An aspartate on one of the target's helices is the landmark of this binding site, with side chains from both CDR1 and CDR2 of a nanobody gathered around it. The target is an endonuclease domain-containing protein from Sphingomonas, and the sequence may represent just one domain of it. All structures and binding outcomes here come from computational prediction, and none is measured.

Target sequence: MRRAMTEPENRLWLALRGRRLNGVKFARQVVVGPYIVDFCARTPRLAIEVDGDTHTDQSRDDRRTSALARMGYRVIRFANSDIMTNIDGVLHDIGVALAATPHPTLSPPGRGLSDDRP

Starting nanobody, 124 residues: QVQLQESGGGLEQAGDSLRLSCAASGLTSNILAIGWFRQAPGKEREFVAYIRISSGSTYYTNSVKGRFTISRDNAKNTVYLQMNSLKPEDTAVYYCARSRAVTYETSESDYDYWGQGTQVTVSS

Co-folded model of the target and the binder:
């Protein structure tokens, strides 16, 4: 089964699961290349990472982000404390990220190319 | 329309502190983050820190972690950069900028509105 989630991860998952945020399907512990992403939507391609409140290794984070970006994923990170103290703000940030497009007039990438819509 | 104005720059000695302010108008629920960037003479502009408006999440470039703190005063629509333990290497023009896009990428291309900048000079 899945490994045990921390309390912040569980709180966020309960808000994301079942298409609860803007009808978008998220999955947890998703393999993307060499990485396991905490939460992931494939349409639009958005990876969500939940970090501890301690200092992170920025060079490792930068390499991971660059690798995910080469695979078409934007990455948004939150600390445990962000989720525990302001989950509504976290969900708002994710919603903005889901709605943002780099260029709304381009041919939609992923318009029916690989995924069947529900 | 978003307008950003930096203030608080000046001349400091190494080891001192300085607080920069970014007064923002037109901040709405569709703004993801306010970031600080800096540009030293002859160098490219580099990322310093950002704060997300809704969640309050912060992120810092390595060279300033533990020394700089970014914060927001919601009542004043102002973002601050508290700069402690200043080093001569912190000498630069500091800019605040607005992003609507998801960013934790430290690229200035994620930011679409920019202030005019405030000079910070740190002497040894």

Residues are numbered sequentially along each chain, without an antibody numbering scheme. The aspartate is target D93. At the start, binder L32 and R52 lie against it and binder S55 hydrogen-bonds to it. Each trial mutates the reference, meaning the best design so far, and is compared with it. Mutations always refer to the binder.

## Trial 1: Y59T

Y59 in CDR2 rests against target Q58. Against the target, the Y59T variant is predicted to perform worse than the reference. The threonine only grazes Q58, and the binder settles in a different position. A short, branched side chain probably cannot cover the surface that the ring reaches. Y59 stays.

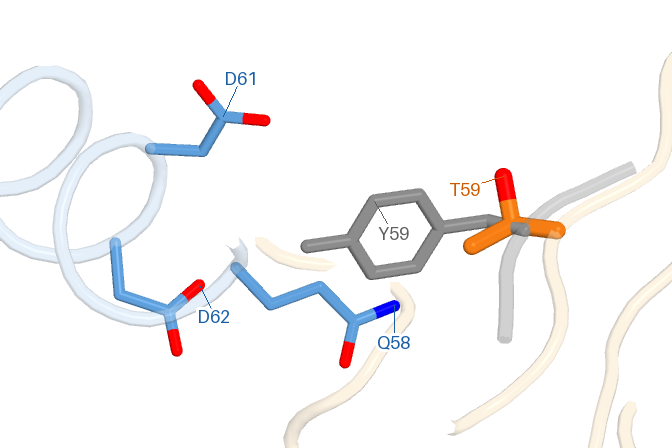
Y59T near target Q58, D61 and D62, with the old side chain in gray, the new one in orange and target residues in blue. The close-ups each come from a single predicted structure, whose polar contacts are dashed; some don't hold up in repeat predictions, and the text doesn't count them.

## Trial 2: N30S

N30 in CDR1 makes only glancing contact with target V96. The N30S variant is predicted to be about as good a binder as the reference. Serine brushes V96 just as lightly, while the binder moves and its Y104 meets target A69. Exchanging small polar residues at the rim seems to matter little, and the mutation is not kept.

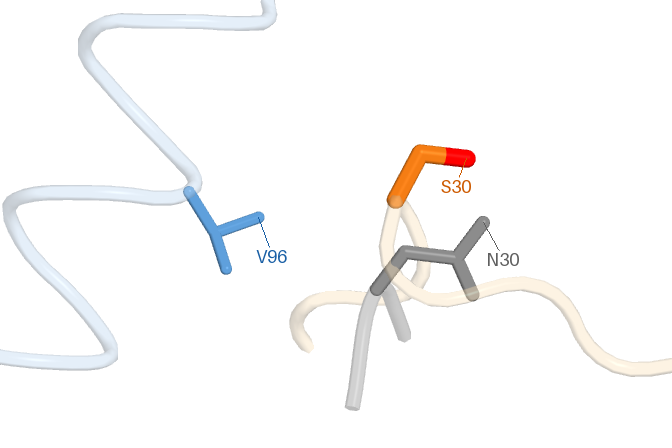
N30S beside target V96.

## Trial 3: Y59F

Y59F removes the hydroxyl from the tyrosine that lies against target Q58. Put simply, the binder is expected to stick about as tightly as before. Phenylalanine keeps the Q58 contact despite some repositioning of the binder. Together with Y59T, this suggests that the ring matters more than the hydroxyl in the starting arrangement. The reference is unchanged.

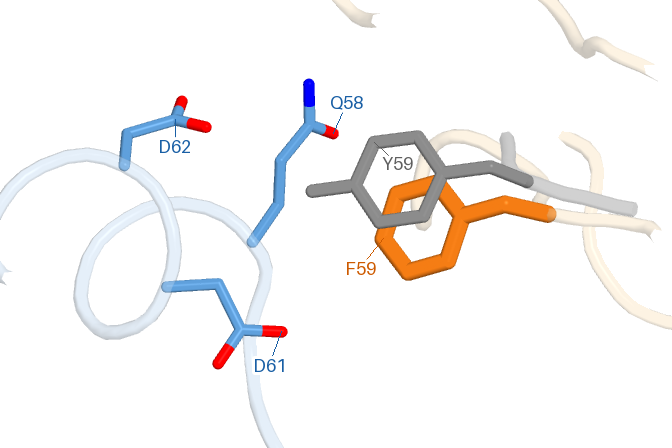
Y59F with target Q58, D61 and D62.

## Trial 4: R52L

R52 in CDR2 lies against target I76 and D93 and hydrogen-bonds to the backbone of target R77. In the prediction, the R52L variant performs better than the reference.

Leucine gives up the hydrogen bond and the D93 contact, keeps I76 and adds target F78. The binder reseats itself: its S54 backbone now bonds to target D93, its S57 meets target F78, and its Y59 reaches target T56. I76 and F78 form a hydrophobic patch on a strand, which plausibly suits a compact nonpolar side chain better than a long charged one, even with an aspartate nearby. R52L is carried forward.

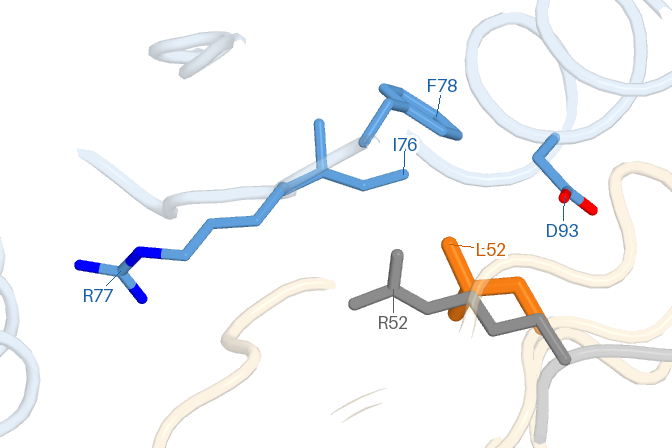
R52L among target I76, R77, F78 and D93.

## Trial 5: S107R

Binder S107 in CDR3 has no lasting contact with the target. The S107R variant is modelled as an equally good binder. Arginine finds no steady partner either, so the added length and charge appear to go unused. Serine stays.

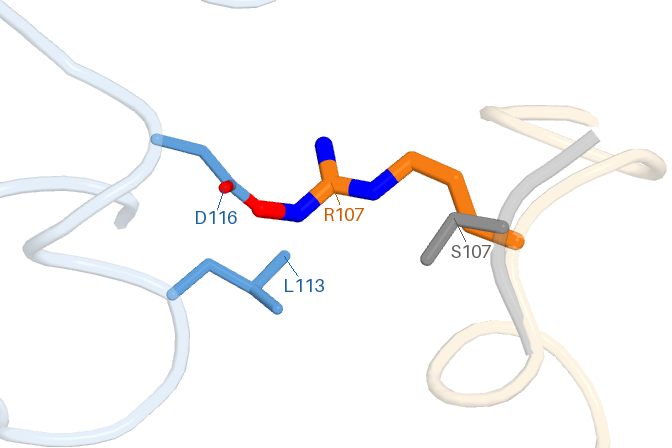
S107R with target L113 and D116.

## Trial 6: Y113I

Binder Y113, late in CDR3, also has no persistent target contact. Y113I is predicted to make the binder stick less tightly. Isoleucine makes no steady contact of its own, yet binder Y59 and K65 both lose their hold on target T56. Local contacts do not explain this; the tyrosine may help support the shape of the binder. The mutation is dropped.

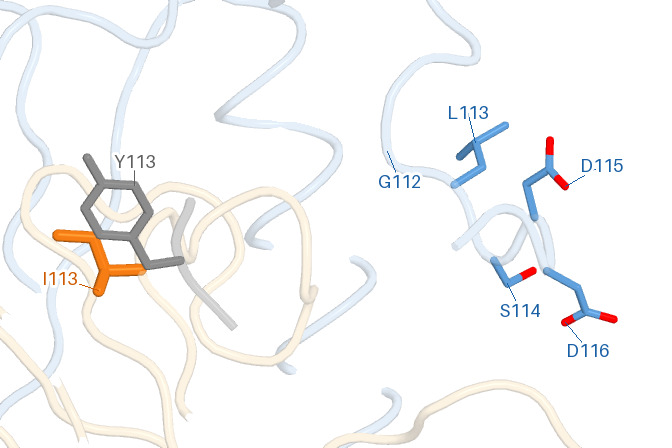
Y113I near the target's tail, G112 to D116.

## Trial 7: Y113F

Y113F changes the same noncontacting tyrosine, this time removing only its hydroxyl. The variant's computed performance is on par with the reference. Phenylalanine likewise makes no lasting contact. Since it is tolerated and isoleucine is not, any supporting role probably belongs to the aromatic ring. Y113 is retained.

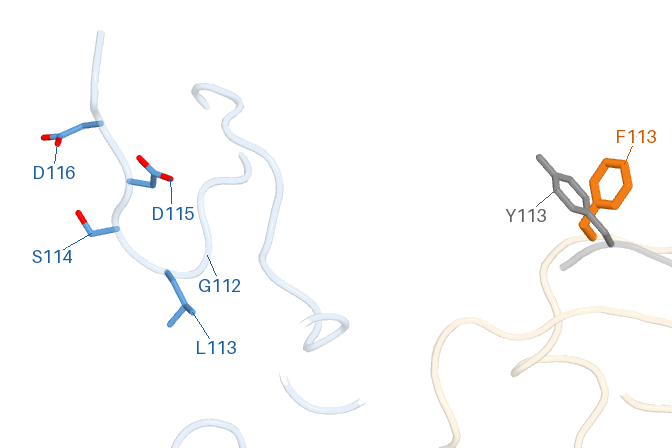
Y113F alongside target residues G112 to D116.

## Trial 8: V102F

In the current reference, V102 of CDR3 sits against target R74. The V102F variant is predicted to be a better binder. Phenylalanine only skims target R74 and V75, and binder L32 loses its contact with target V96, so the contacts do not account for the gain. A larger nonpolar group might fill space loosely or steady the loop, but that is conjecture. V102F joins R52L in the reference.

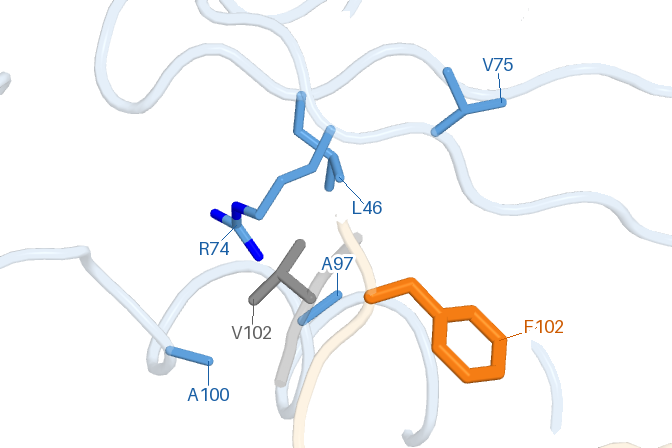
V102F with target L46, R74, V75, A97 and A100.

## Trial 9: S57R

S57 in CDR2 lies against target F78 and hydrogen-bonds to target D82. With S57R, the binder is expected to hold the target less tightly.

Arginine touches target R77, F78 and D82, but the hydrogen bond is gone. Binder Y59 also loses target T56, and binder N62 loses its bonds to target D57 and the Q58 backbone. A positive charge near D82 looks attractive on paper, but this one also lies beside R77, and its bulk probably disturbs the neighboring contacts. S57 stays.

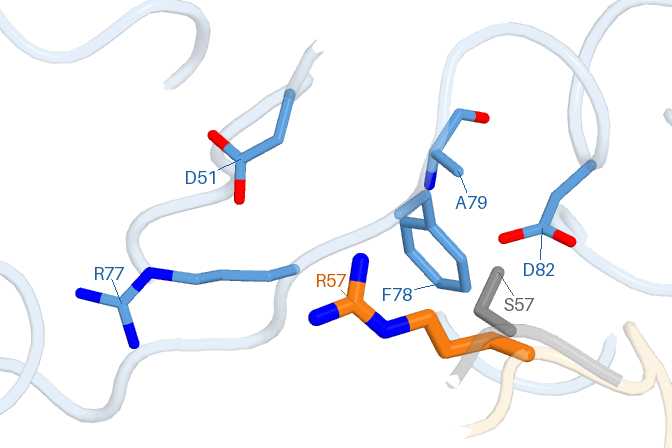
S57R among target D51, R77, F78, A79 and D82.

## Trial 10: F102E

Binder F102 lightly touches target R74 and V75. The F102E variant is predicted to perform far worse than the reference. It cannot be placed on the target with confidence, so there are no new contacts to interpret. Both valine and phenylalanine are accommodated here, which suggests that the position wants a nonpolar side chain and that nearby R74 does not compensate for a carboxylate. F102 is kept.

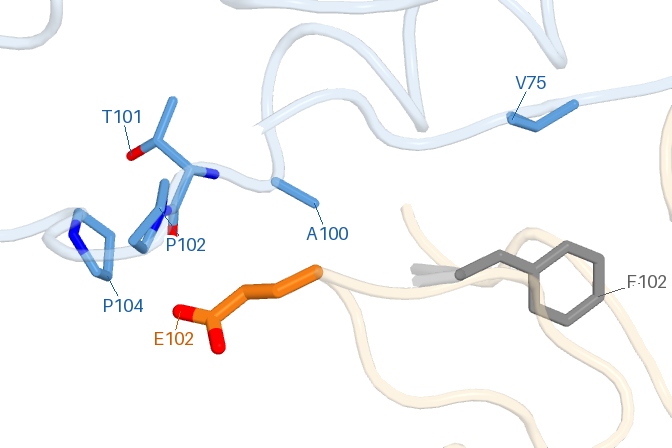
F102E, laid onto the earlier design's pose, near target V75, A100, T101, P102 and P104.

## Trial 11: Y50L

Y50 in CDR2 just brushes target R77. The Y50L variant is modelled as a worse binder than the reference. Leucine has no steady target contact, and binder Y59 loses target T56. The tyrosine may help position Y59, which would make it more useful than its faint direct contact implies. The mutation is discarded.

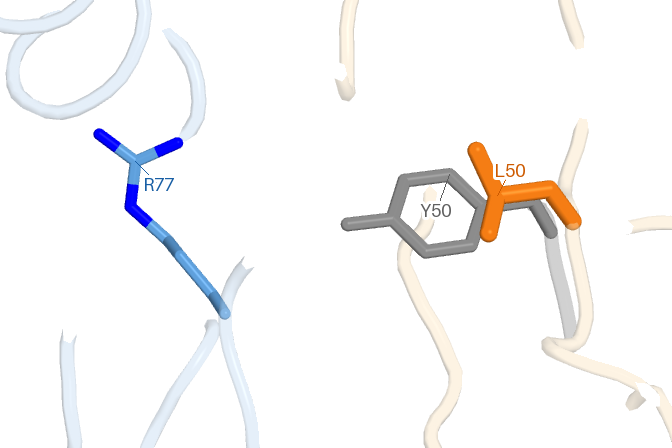
Y50L beside target R77.

## Trial 12: S57I

S57I places a branched hydrocarbon where serine touches target F78 and bonds to target D82. Put simply, the binder is predicted to stick far less tightly, and no reliable bound arrangement emerges. Isoleucine might seem a match for F78, but its side chain cannot hydrogen-bond to D82. With arginine also disfavored, the position appears to need something small and polar. Serine remains.

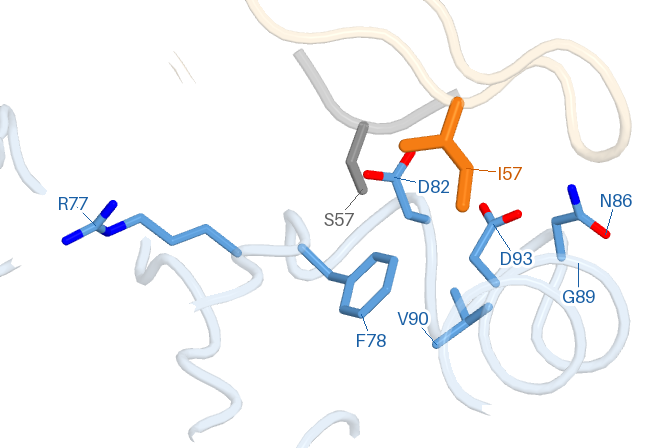
S57I with target R77, F78, D82, N86 and D93.

## Trial 13: Y59T

Y59T returns in a changed setting, since Y59 now lies against target T56, Q58 and D61 and hydrogen-bonds to D61. The variant is predicted to perform worse than the reference.

Threonine keeps only a faint touch on Q58, and framework residues T61 and N62 of the binder each lose a hydrogen bond to that glutamine. A new bond from binder E105 to target T65 does not make up the difference. As before, threonine seems too short, and Y59 stays.

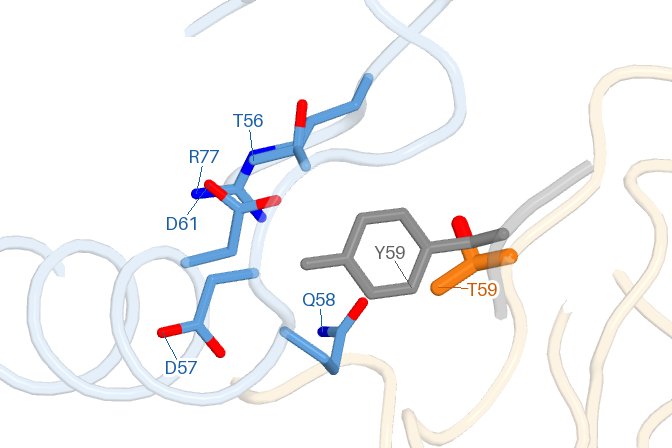
Y59T with target T56, D57, Q58, D61 and R77.

## Trial 14: Y59N

Y59N puts an amide in place of the tyrosine that spans target T56, Q58 and D61. The computed result is a worse binder than the reference. Asparagine makes no lasting contact at all. The ability to hydrogen-bond is apparently of little use without the reach and flat surface of a ring. The reference is unchanged.

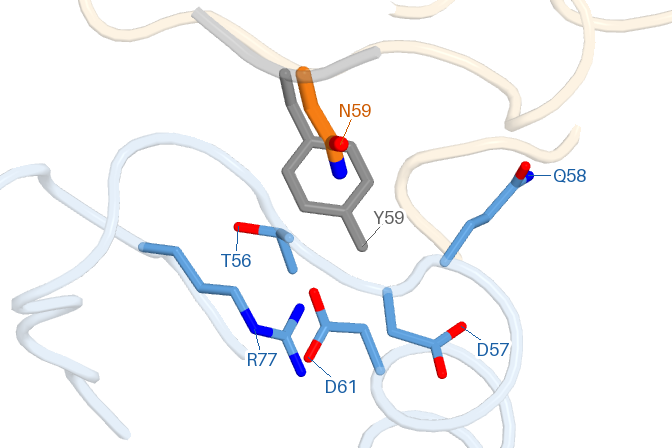
Y59N near target T56, D57, Q58, D61 and R77.

## Trial 15: L32Y

L32 in CDR1 rests against target D93. L32Y is expected to make the binder stick far less tightly.

Tyrosine touches target I76, D93 and V96, while binder L52 gains contact with D93 and binder E105 bonds to target T65. These additions do not explain the loss. The ring may crowd the region where CDR2 meets the helix, and the case shows that more contact need not mean a better fit. L32 is retained.

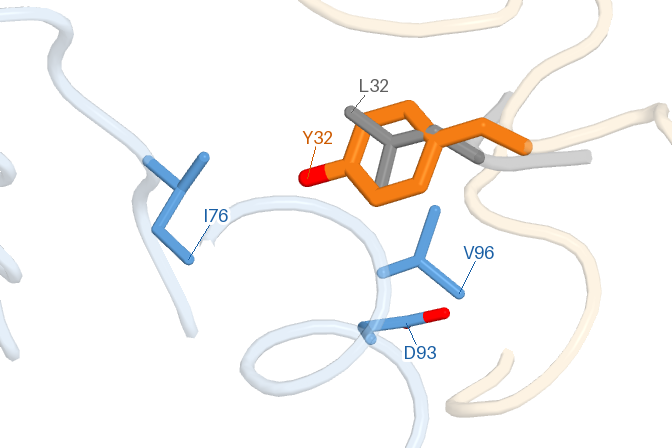
L32Y among target I76, D93 and V96.

## Trial 16: I31V/I53H

I31 in CDR1 grazes target V96, and I53 in CDR2 grazes target D93. The I31V/I53H variant is predicted to perform better than the reference.

Valine and histidine touch those same partners just as lightly. Elsewhere, binder L32 regains target V96 and binder E105 bonds to target T65, while the backbone of binder N62 loses its bond to target Q58. The benefit may come from a subtle adjustment of the loops, but neither mutation is tested alone, so neither can take the credit. Both are carried forward.

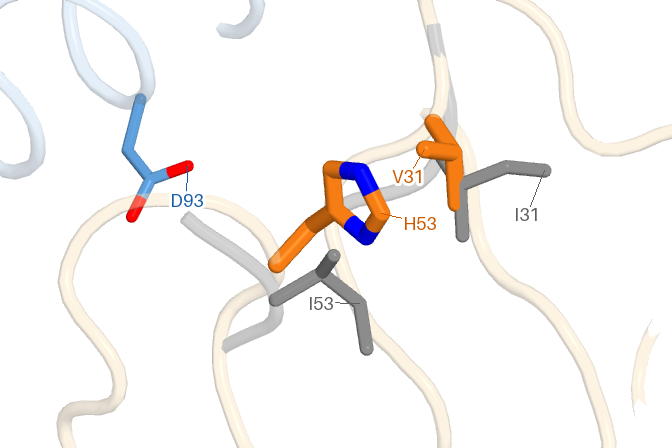
I31V/I53H with target D93.

## Trial 17: Y104L

Y104 in CDR3 lies against target S66, A69 and P109. The Y104L variant is modelled as about as good a binder as the reference. Leucine makes only light contact with target T65, S66 and A69, so the tyrosine's closer packing seems to contribute little that leucine cannot supply. The mutation is not adopted.

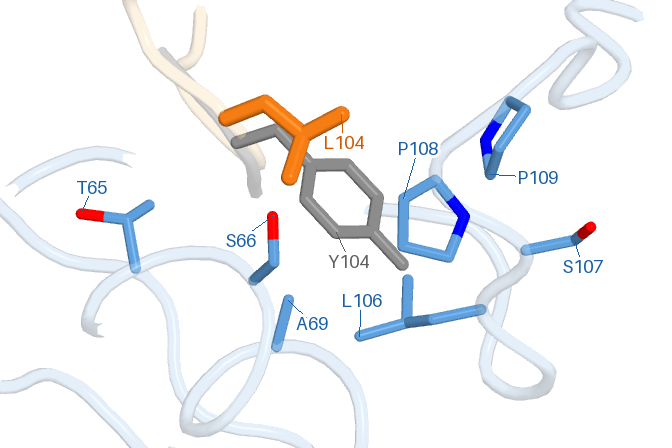
Y104L with target T65, S66, A69 and L106 to P109.

## Trial 18: S109Y

Binder S109 in CDR3 skims target H103 and L106. With S109Y, the binder is predicted to stick much as before. Tyrosine settles against target P109, while binder L32 loses target D93. The two effects may cancel, or contact with this target loop may be worth little. Serine stays.

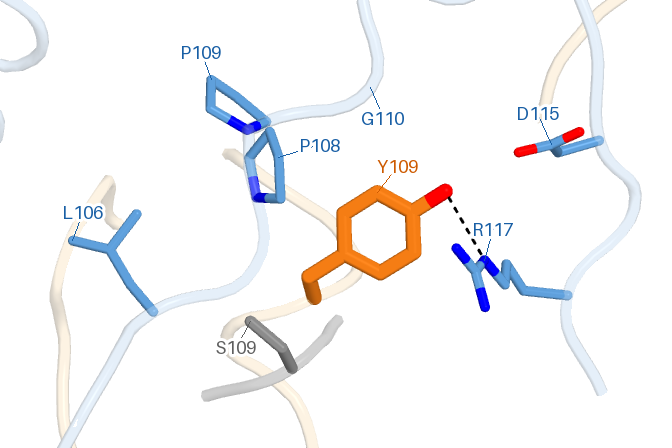
S109Y near target L106, P108, P109, G110, D115 and R117.

## The resulting design

The best design overall is I31V/R52L/I53H/V102F. It is predicted to bind far better than the starting nanobody, and its interface is modelled with confidence.

Final sequence: QVQLQESGGGLEQAGDSLRLSCAASGLTSNVLAIGWFRQAPGKEREFVAYILHSSGSTYYTNSVKGRFTISRDNAKNTVYLQMNSLKPEDTAVYYCARSRAFTYETSESDYDYWGQGTQVTVSS

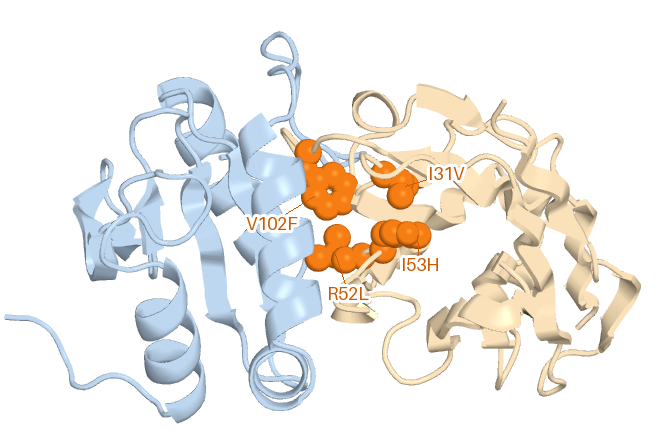
The whole final complex, with the target in pale blue, the binder in pale orange and side chains that differ from the start as orange spheres.

## What this target wants

The predictions favor an interface centered on CDR2. Binder position 52 does better with leucine than arginine against target I76 and F78, and position 57 favors a small serine bonded to target D82. Binder S54 and S55, never varied, bond to target N86, G89, H92 and D93 between them. Position 59 favors an aromatic ring along target T56, Q58 and D61, with the binder's framework residues T61, N62 and K65 bonding to target T56 to Q58.

Around this core, the models favor leucine at binder position 32 against target D93 and V96, the V31/H53 pair, phenylalanine at 102, and aromatic rings at 50 and 113 despite little direct contact. Binder E105 forms a salt bridge with target R77 and binder T106 bonds to target D62, though neither is tested. Binder positions 30, 104, 107 and 109 tolerate the substitutions tried.

The largest predicted losses come from tyrosine at binder position 32, isoleucine at 57 and glutamate at 102. The predictions also advise against arginine at 57 and against giving up the ring at 50, 59 or 113.